Substitutions in a nanobody directed at TBR22_10830

A surface rich in methionine is hard to fit, because its flexible side chains offer little fixed shape or polar chemistry. The site on TBR22_10830, a nucleoid-associated protein from Acidobacteriota, is such a surface, formed by helices and a C-terminal loop. All structures and outcomes here are computed predictions, untested by experiment.

Target: MTKADQTGIPKAEGRMTKADEVQMNIQKMMQQAQQMQEKMQRQMAETVIEATAGGGLVSVKVNGAKQLLAITLDPEAVNKDDVEMLQDAILAAVQDAQRKADEKMNSTMSGMLGGLKLPGM

Starting nanobody: QVQLVESGGGLVQAGGSLRLSCAASGNNFFFSIRGWYRQTPGSQRELVATIFRRSGSDAGNTNYVDSVKGRFTISGDNAKNTVYLQMSSLKPEDTAVYYCNLLRFDGSTFKLEDYWGQGTQVTVSS

Structure prediction before any mutation:
């Protein structure tokens, strides 16, 4: 007779309700978001941001997760009679590197969102 | 750290109306789906309605299951970070515990987060 008669349980096409469509679109969006999350986790670990302060005498490196990787001091930055100036330069360099890391990670995510087709709901 | 606070359930006669609300904390996301689900004892939690929103948009894209379309309306108040389910022409078969859901891609952590409310009982008597 017809294919509809053959299904004791409606086939996927015969049972695709609005609820099924919405749930499928949510699942697709979750899969895409999970892929984006995984890529961002890799980018946070792999990206290195460098910043300087004190006229270039202090340099720091952070990764995309804002973890501090290195501090490099030119010997000319070191003055035992003014430790506060060195401390301020290091703090400034770290804060700048962390701000740049945030900007880089946000830019990377925005690029992925711009190219990613999320399910219309 | 996101808490969902549901309210508005109760007992109502068939043909009546109720308005459920679900307030959330936090507003930093790339996109979100707010939803209402319902569950009767012994059954799986079933979808009722959703509203999808991208960050920076006041507009949301809504979807409804067929059994409630035309009777229920999901809407949002972005200033209060609250979603509503206006239920009209209620039937005894709408009796269930109603749960709100927040699925969002967090803008600070870059993580997909899935939160559920505690549920609010809706009972429709004949």
């Amino acid at each position: 007779m017809t294919k509809a008669d053959q299904t004791g349980i409606p086939k996927a096409e015969g049972r695709m309700t609005k609820a099924d469509e919405v749930q499928m679109n949510i699942q697709k969006m979750m899969q895409q978001a999970q892929q984006m999350q995984e890529k961002m986790q890799r980018q946070m670990a792999e990206t290195v941001i460098e910043a300087t302060a004190g006229g270039g005498l202090v340099s720091v490196k952070v990764n995309g997760a804002k973890q501090l990787l290195a501090i490099t001091l030119d010997p000319e930055a070191v003055n035992k009679d003014d430790v506060e100036m060195l401390q301020d330069a290091i703090l400034a360099a770290v804060q700048d590197a962390q701000r740049k890391a945030d900007e880089k990670m946000n830019s990377t995510m925005s690029g992925m969102l711009g190219g990613l087709k999320l399910p219309g709901m | 750290q996101v808490q969902l606070v549901e309210s508005g359930g109760g007992l109502v006669q068939a043909g009546g109306s109720l308005r459920l609300s679900c307030a959330a904390s936090g507003n930093n996301f790339f996109f979100s789906i707010r939803g209402w689900y319902r569950q009767t004892p012994g059954s799986q939690r079933e979808l009722v309605a959703t509203i999808f929103r991208r960050s920076g948009s006041d507009a949301g894209n809504t979807n409804y299951v067929d059994s409630v379309k035309g009777r229920f309306t999901i809407s949002g108040d972005n200033a209060k970070n609250t979603v509503y389910l206006q239920m009209s022409s209620l039937k005894p078969e709408d009796t269930a515990v109603y749960y709100c859901n927040l699925l969002r891609f967090d803008g600070s952590t870059f993580k997909l987060e899935d939160y559920w409310g505690q549920g609010t009982q809706v009972t429709v008597s004949s």

Numbering is sequential along each chain and follows no antibody scheme. Residues belong to the binder unless marked as the target's. Each mutant is compared with the parent sequence, the best design so far.

1. The first mutant has valine in place of Ile33, a CDR1 residue touching target Met29 and Met121. Bearing this substitution, the binder has about the same predicted affinity, and the parent stands. Valine reaches only target Met29, but a new hydrogen bond from Arg54 to the target Leu116 backbone may compensate.

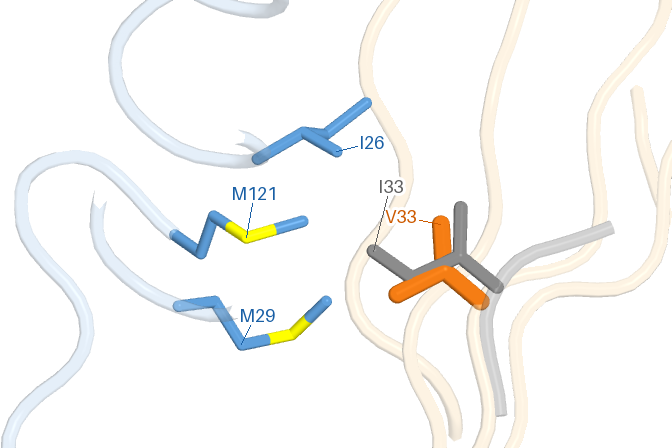
Valine (orange) in place of Ile33 (gray), with target Ile26, Met29 and Met121 (blue). Each close-up shows one of several predicted models, with close polar atoms joined by dashes; the text follows the consensus of the predictions, so the two can differ.

2. Isoleucine stands in place of Phe31 (CDR1), and glycine in place of Phe52 (CDR2) and Phe110 (CDR3). Together these rings cover target residues including Met29, Met40, Met109 and Leu118. The mutant is modelled as a severely compromised binder. No reliable pose emerges, probably because so much nonpolar surface is removed.

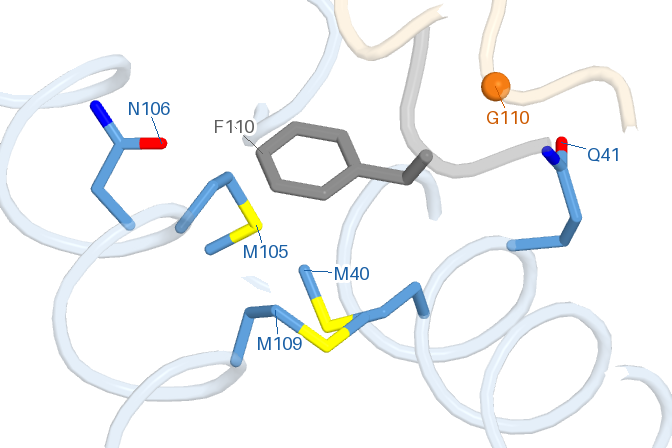
Glycine in place of Phe110, overlaid on the parent's pose, near target Met40, Met105 and Met109.

3. Arginine goes in place of Lys111, which lies in CDR3 against target Gln37. The predicted consequence is greatly strengthened binding, and this becomes the parent sequence. Arginine keeps that contact and hydrogen-bonds to target Gln41, suggesting that its longer reach and guanidinium group suit these glutamines.

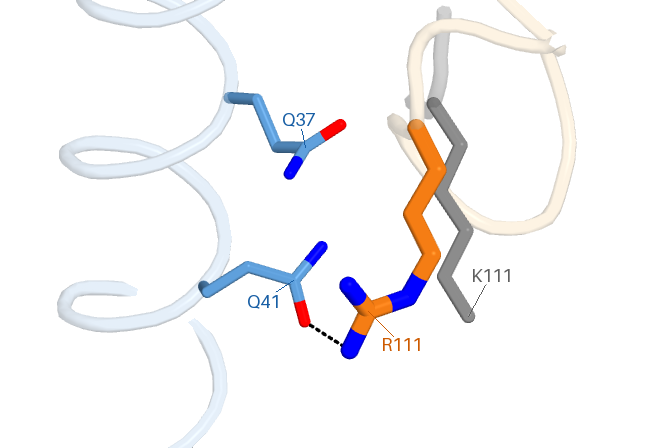
Arginine in place of Lys111, with target Gln37 and Gln41.

4. Methionine appears in place of Phe105, a CDR3 residue contacting target Ala33, Met36, Gln37 and Met109. With it installed, the binder is expected to be far inferior. Methionine misses target Ala33 and Met36, so in this background the broad ring probably fills the space better.

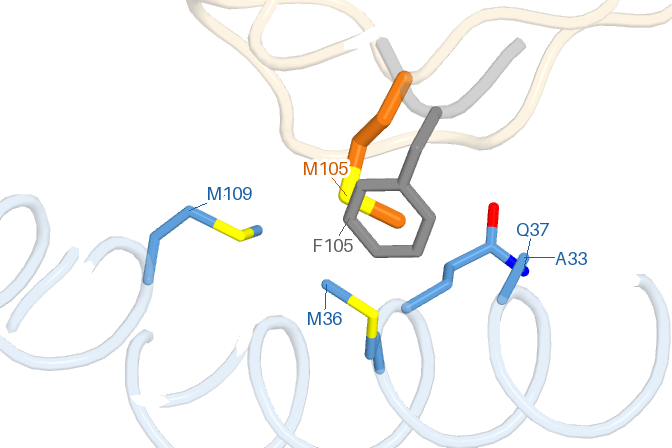
Methionine in place of Phe105, with target Ala33, Met36, Gln37 and Met109.

5. This mutant has leucine in place of Phe31, isoleucine in place of Phe105 and tyrosine in place of Phe110, rings whose target partners include Met29, Met36 and Met40, respectively. Predicted affinity falls steeply. Tyr110 hydrogen-bonds to target Asn106, but Leu31 and Ile105 cover less surface and Arg111 loses its hydrogen bond, which may outweigh the gain.

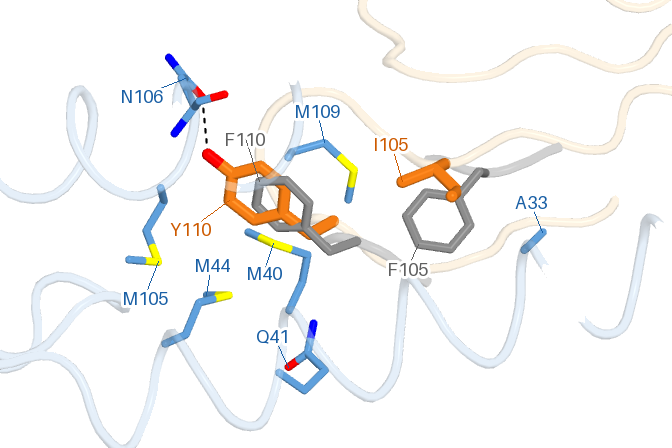
Tyrosine in place of Phe110 and isoleucine in place of Phe105, near target Ala33, Met40 and Asn106.

6. At the same methionine-facing positions, leucine goes in place of Phe31 and Phe110, and proline in place of Phe105. Given these substitutions, expected binding is greatly diminished. The pose is uncertain; smaller side chains and a proline-constrained CDR3 could both contribute.

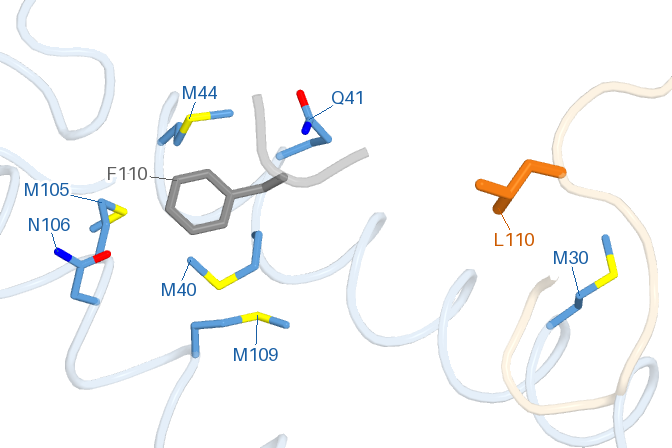
Leucine in place of Phe110, overlaid on the parent's pose, near target Met40, Met44 and Met109.

7. Tyrosine stands in place of Phe30 (CDR1), and leucine in place of Phe52 and Arg54 (CDR2). Phe30 meets target Met109 and Leu113, Phe52 meets target Leu118, and Arg54 only grazes the target. Bearing these substitutions, the nanobody is predicted to bind far less strongly. No dependable contacts are available to explain why.

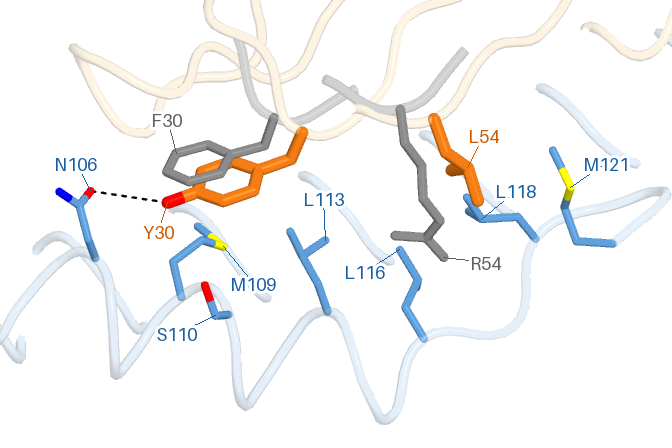
Tyrosine in place of Phe30 and leucine in place of Arg54, near target Met109, Leu113 and Leu116.

8. Tyrosine in place of Phe30 now accompanies methionine in place of Arg54 and leucine in place of Phe105. Both original rings touch target Met109. The mutant is computed to be a much poorer binder. It finds no clear pose, perhaps because packing around that methionine is disturbed.

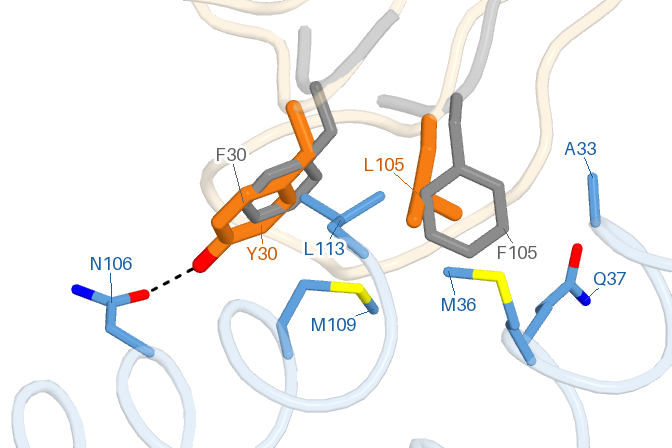
Leucine in place of Phe105 and tyrosine in place of Phe30, near target Met36 and Met109.

9. Arginine goes in place of Phe30, serine in place of Thr109 and phenylalanine in place of Leu112. In CDR3, Thr109 and Leu112 make backbone hydrogen bonds with target Gln41 and Gln37, respectively. The predicted consequence is greatly weakened binding. Placement is unreliable; charge beside nonpolar residues or crowding at position 112 may be responsible.

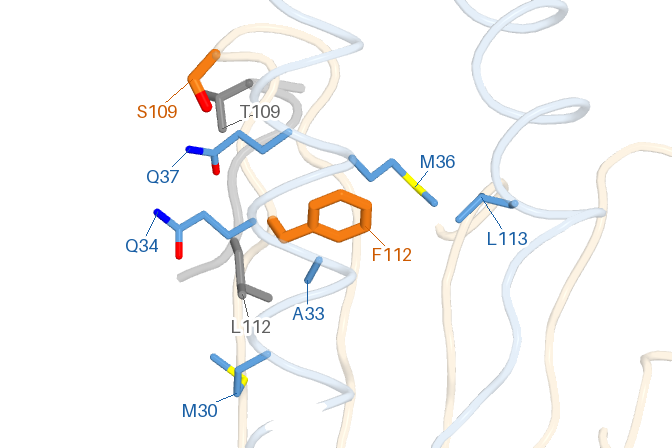
Phenylalanine in place of Leu112 and serine in place of Thr109, near target Ala33 and Gln37.

10. Tryptophan is introduced alone in place of Phe30, beside target Met109 and Leu113. With it installed, the binder is predicted to be roughly equivalent, and the parent stands. The larger ring also reaches target Asn106 and Ser110, while Arg111 loses packing against target Gln41, possibly offsetting this.

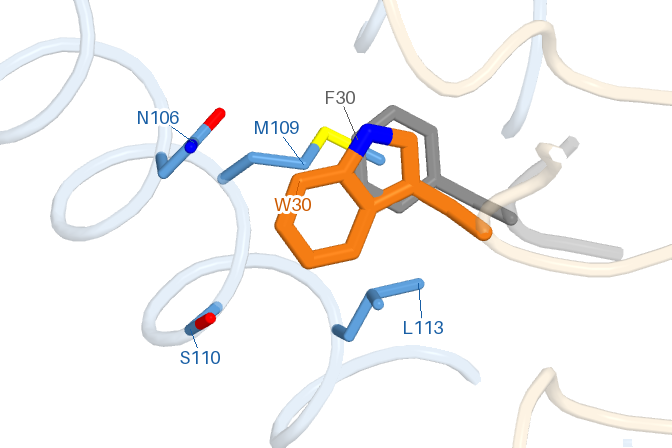
Tryptophan in place of Phe30, with target Asn106, Met109, Ser110 and Leu113.

11. Tryptophan in place of Phe30 joins lysine in place of Arg54 and methionine in place of Phe105, altering residues around target Met109 and Leu113. Predicted affinity climbs, and all three substitutions enter the parent sequence. Trp30 and binder Met105 both contact target Met109, while Lys54 rests against target Leu113 and hydrogen-bonds to its backbone. That bond may help, but lysine is never tested alone and neither companion helps singly, so the effects may be interdependent.

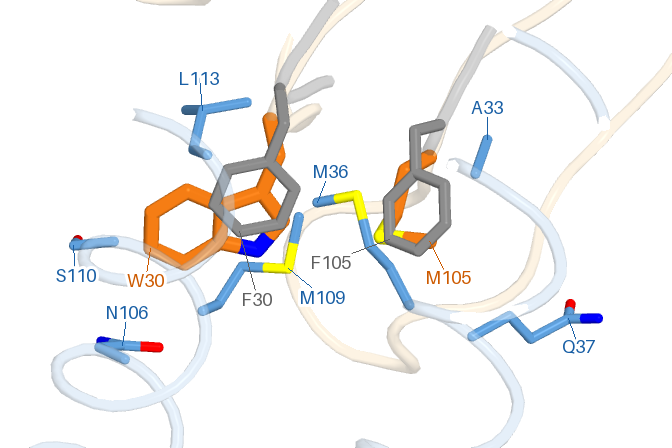
Methionine in place of Phe105 and tryptophan in place of Phe30, near target Met36, Asn106 and Met109.

12. This mutant has asparagine in place of Trp30, isoleucine in place of Phe110 and phenylalanine in place of Leu112. The original rings share target Met109, and Leu112 adjoins target Ala33, Gln34 and Gln37. Expected binding is sharply diminished. No pose is well defined, plausibly reflecting lost aromatic packing or crowding at position 112.

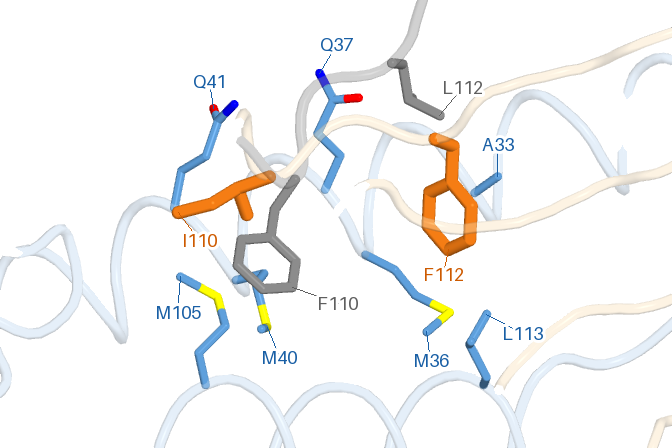
Isoleucine in place of Phe110 and phenylalanine in place of Leu112, near target Ala33, Gln37 and Met40.

13. Valine goes in place of binder Met105, isoleucine in place of Thr109 and tryptophan in place of Leu112, along the target helix bearing Gln37 and Gln41. So substituted, the nanobody is predicted to bind far more weakly. Its position is unresolved; tryptophan may be too bulky here, though its effect is not isolated.

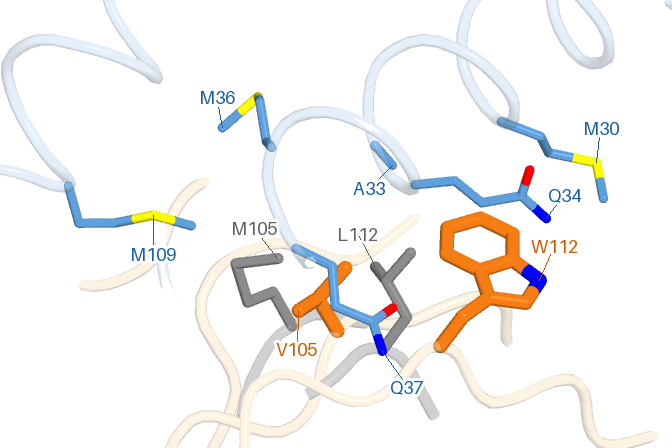
Tryptophan in place of Leu112 and valine in place of binder Met105, near target Ala33, Met36 and Gln37.

14. Phenylalanine returns in place of Trp30 and arginine in place of Lys54, with glycine in place of Phe110, whose ring sits among target Met40, Met44, Met105 and Met109. The mutant is modelled as a heavily compromised binder. The pose shifts, Arg54 lacks lysine's hydrogen bond, and Phe30 moves onto those methionines, apparently without making up for the missing ring.

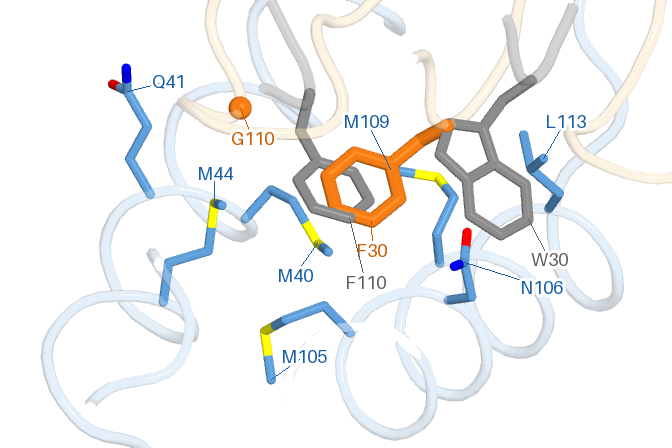
Phenylalanine in place of Trp30 and glycine in place of Phe110, near target Met40, Met44 and Met109.

15. CDR1 receives arginine in place of Trp30, leucine in place of Phe31 and threonine in place of Ile33, whose combined target contacts include Met29, Met109 and Leu113. The computed consequence is much weaker binding. No trustworthy pose results, perhaps because a more polar loop suits this greasy surface poorly.

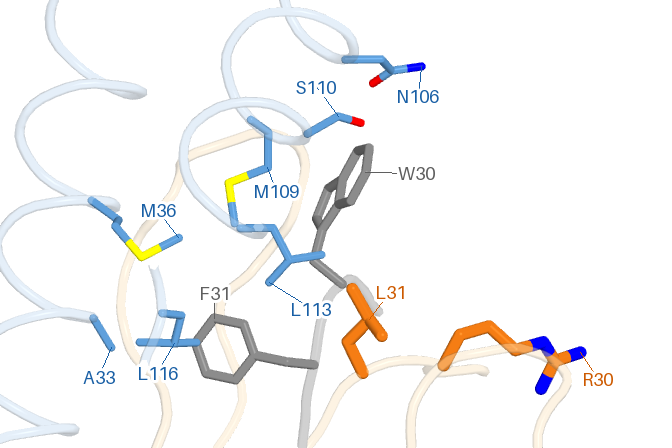
Leucine in place of Phe31 and arginine in place of Trp30, overlaid on the parent's pose, near target Met109 and Leu113.

16. Tyrosine stands in place of Ile33 and Leu103 (CDR3), which touch target Met29 and Met30 respectively, and arginine in place of Gly107, which has no steady contact. The binder is predicted to be superior and becomes the parent sequence. Tyr33 additionally reaches target Ile26 and Leu118, while Tyr103 covers target Met29, Met30 and Ala33 and hydrogen-bonds to the target Met30 backbone. Arg107 remains unengaged, so the rings offer a plausible explanation, although no substitution is isolated.

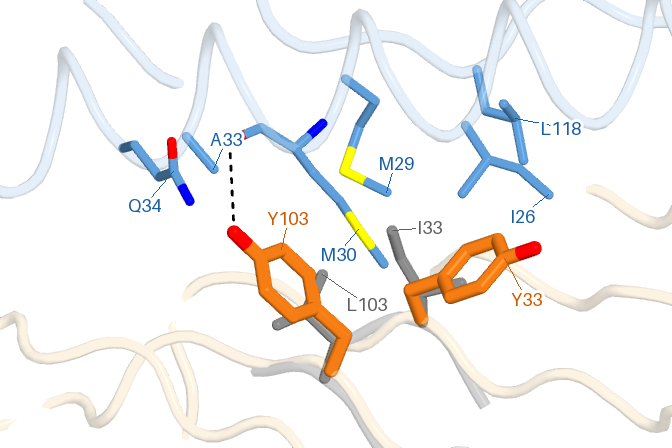
Tyrosine in place of Leu103 and Ile33, near target Ile26, Met29, Met30 and Leu118.

17. Leucine goes in place of Tyr33, lysine in place of Phe110 and tyrosine in place of Leu112, residues facing target Met29, Met40 and Gln37, respectively. Predicted affinity drops sharply. The pose is indeterminate, and placing a charge among methionines is one likely cost.

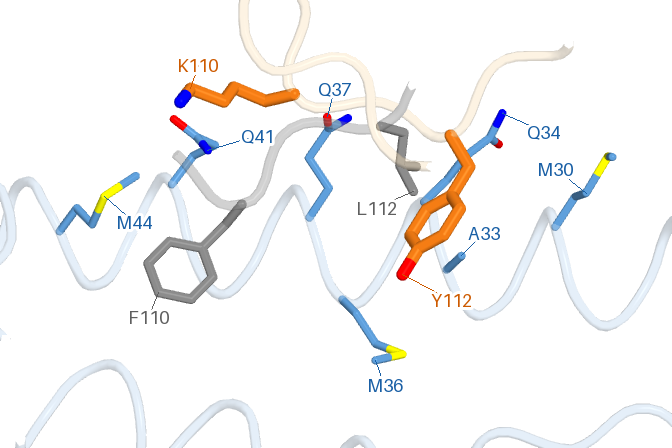
Lysine in place of Phe110 and tyrosine in place of Leu112, overlaid on the parent's pose, near target Gln37, Gln41 and Met44.

Mutant 16 is the best design, with predicted binding far better than at the start. It carries Trp30, Tyr33, Lys54, Tyr103, Met105, Arg107 and Arg111.

Final sequence: QVQLVESGGGLVQAGGSLRLSCAASGNNFWFSYRGWYRQTPGSQRELVATIFRKSGSDAGNTNYVDSVKGRFTISGDNAKNTVYLQMSSLKPEDTAVYYCNLYRMDRSTFRLEDYWGQGTQVTVSS

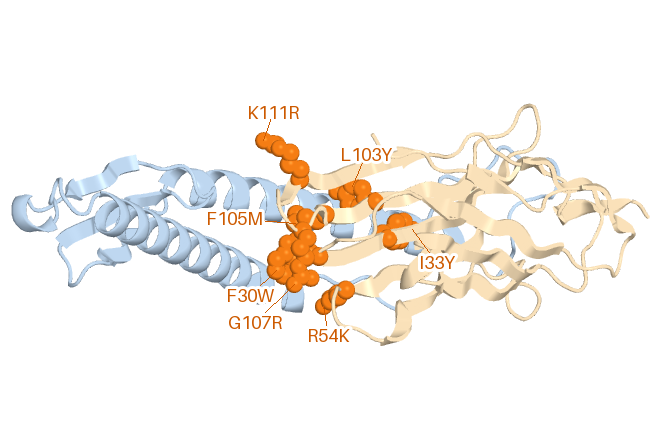
The final complex, with the target pale blue, the binder pale orange and side chains that differ from the start as orange spheres.

The predictions favor broad aromatic side chains against this target's nonpolar surface: tryptophan or phenylalanine at binder position 30, phenylalanine at 31, 52 and 110, and tyrosine at 33 and 103. Position 105 depends on context, with methionine accepted only alongside Trp30 and Lys54. Hydrogen-bond donors complement this packing, notably Lys54 toward the target backbone and Arg111 toward target Gln41; arginine at 111 is the only substitution predicted to help on its own. The predictions disfavor small or charged residues at the aromatic positions and rings in place of Leu112, although that evidence comes from combined substitutions.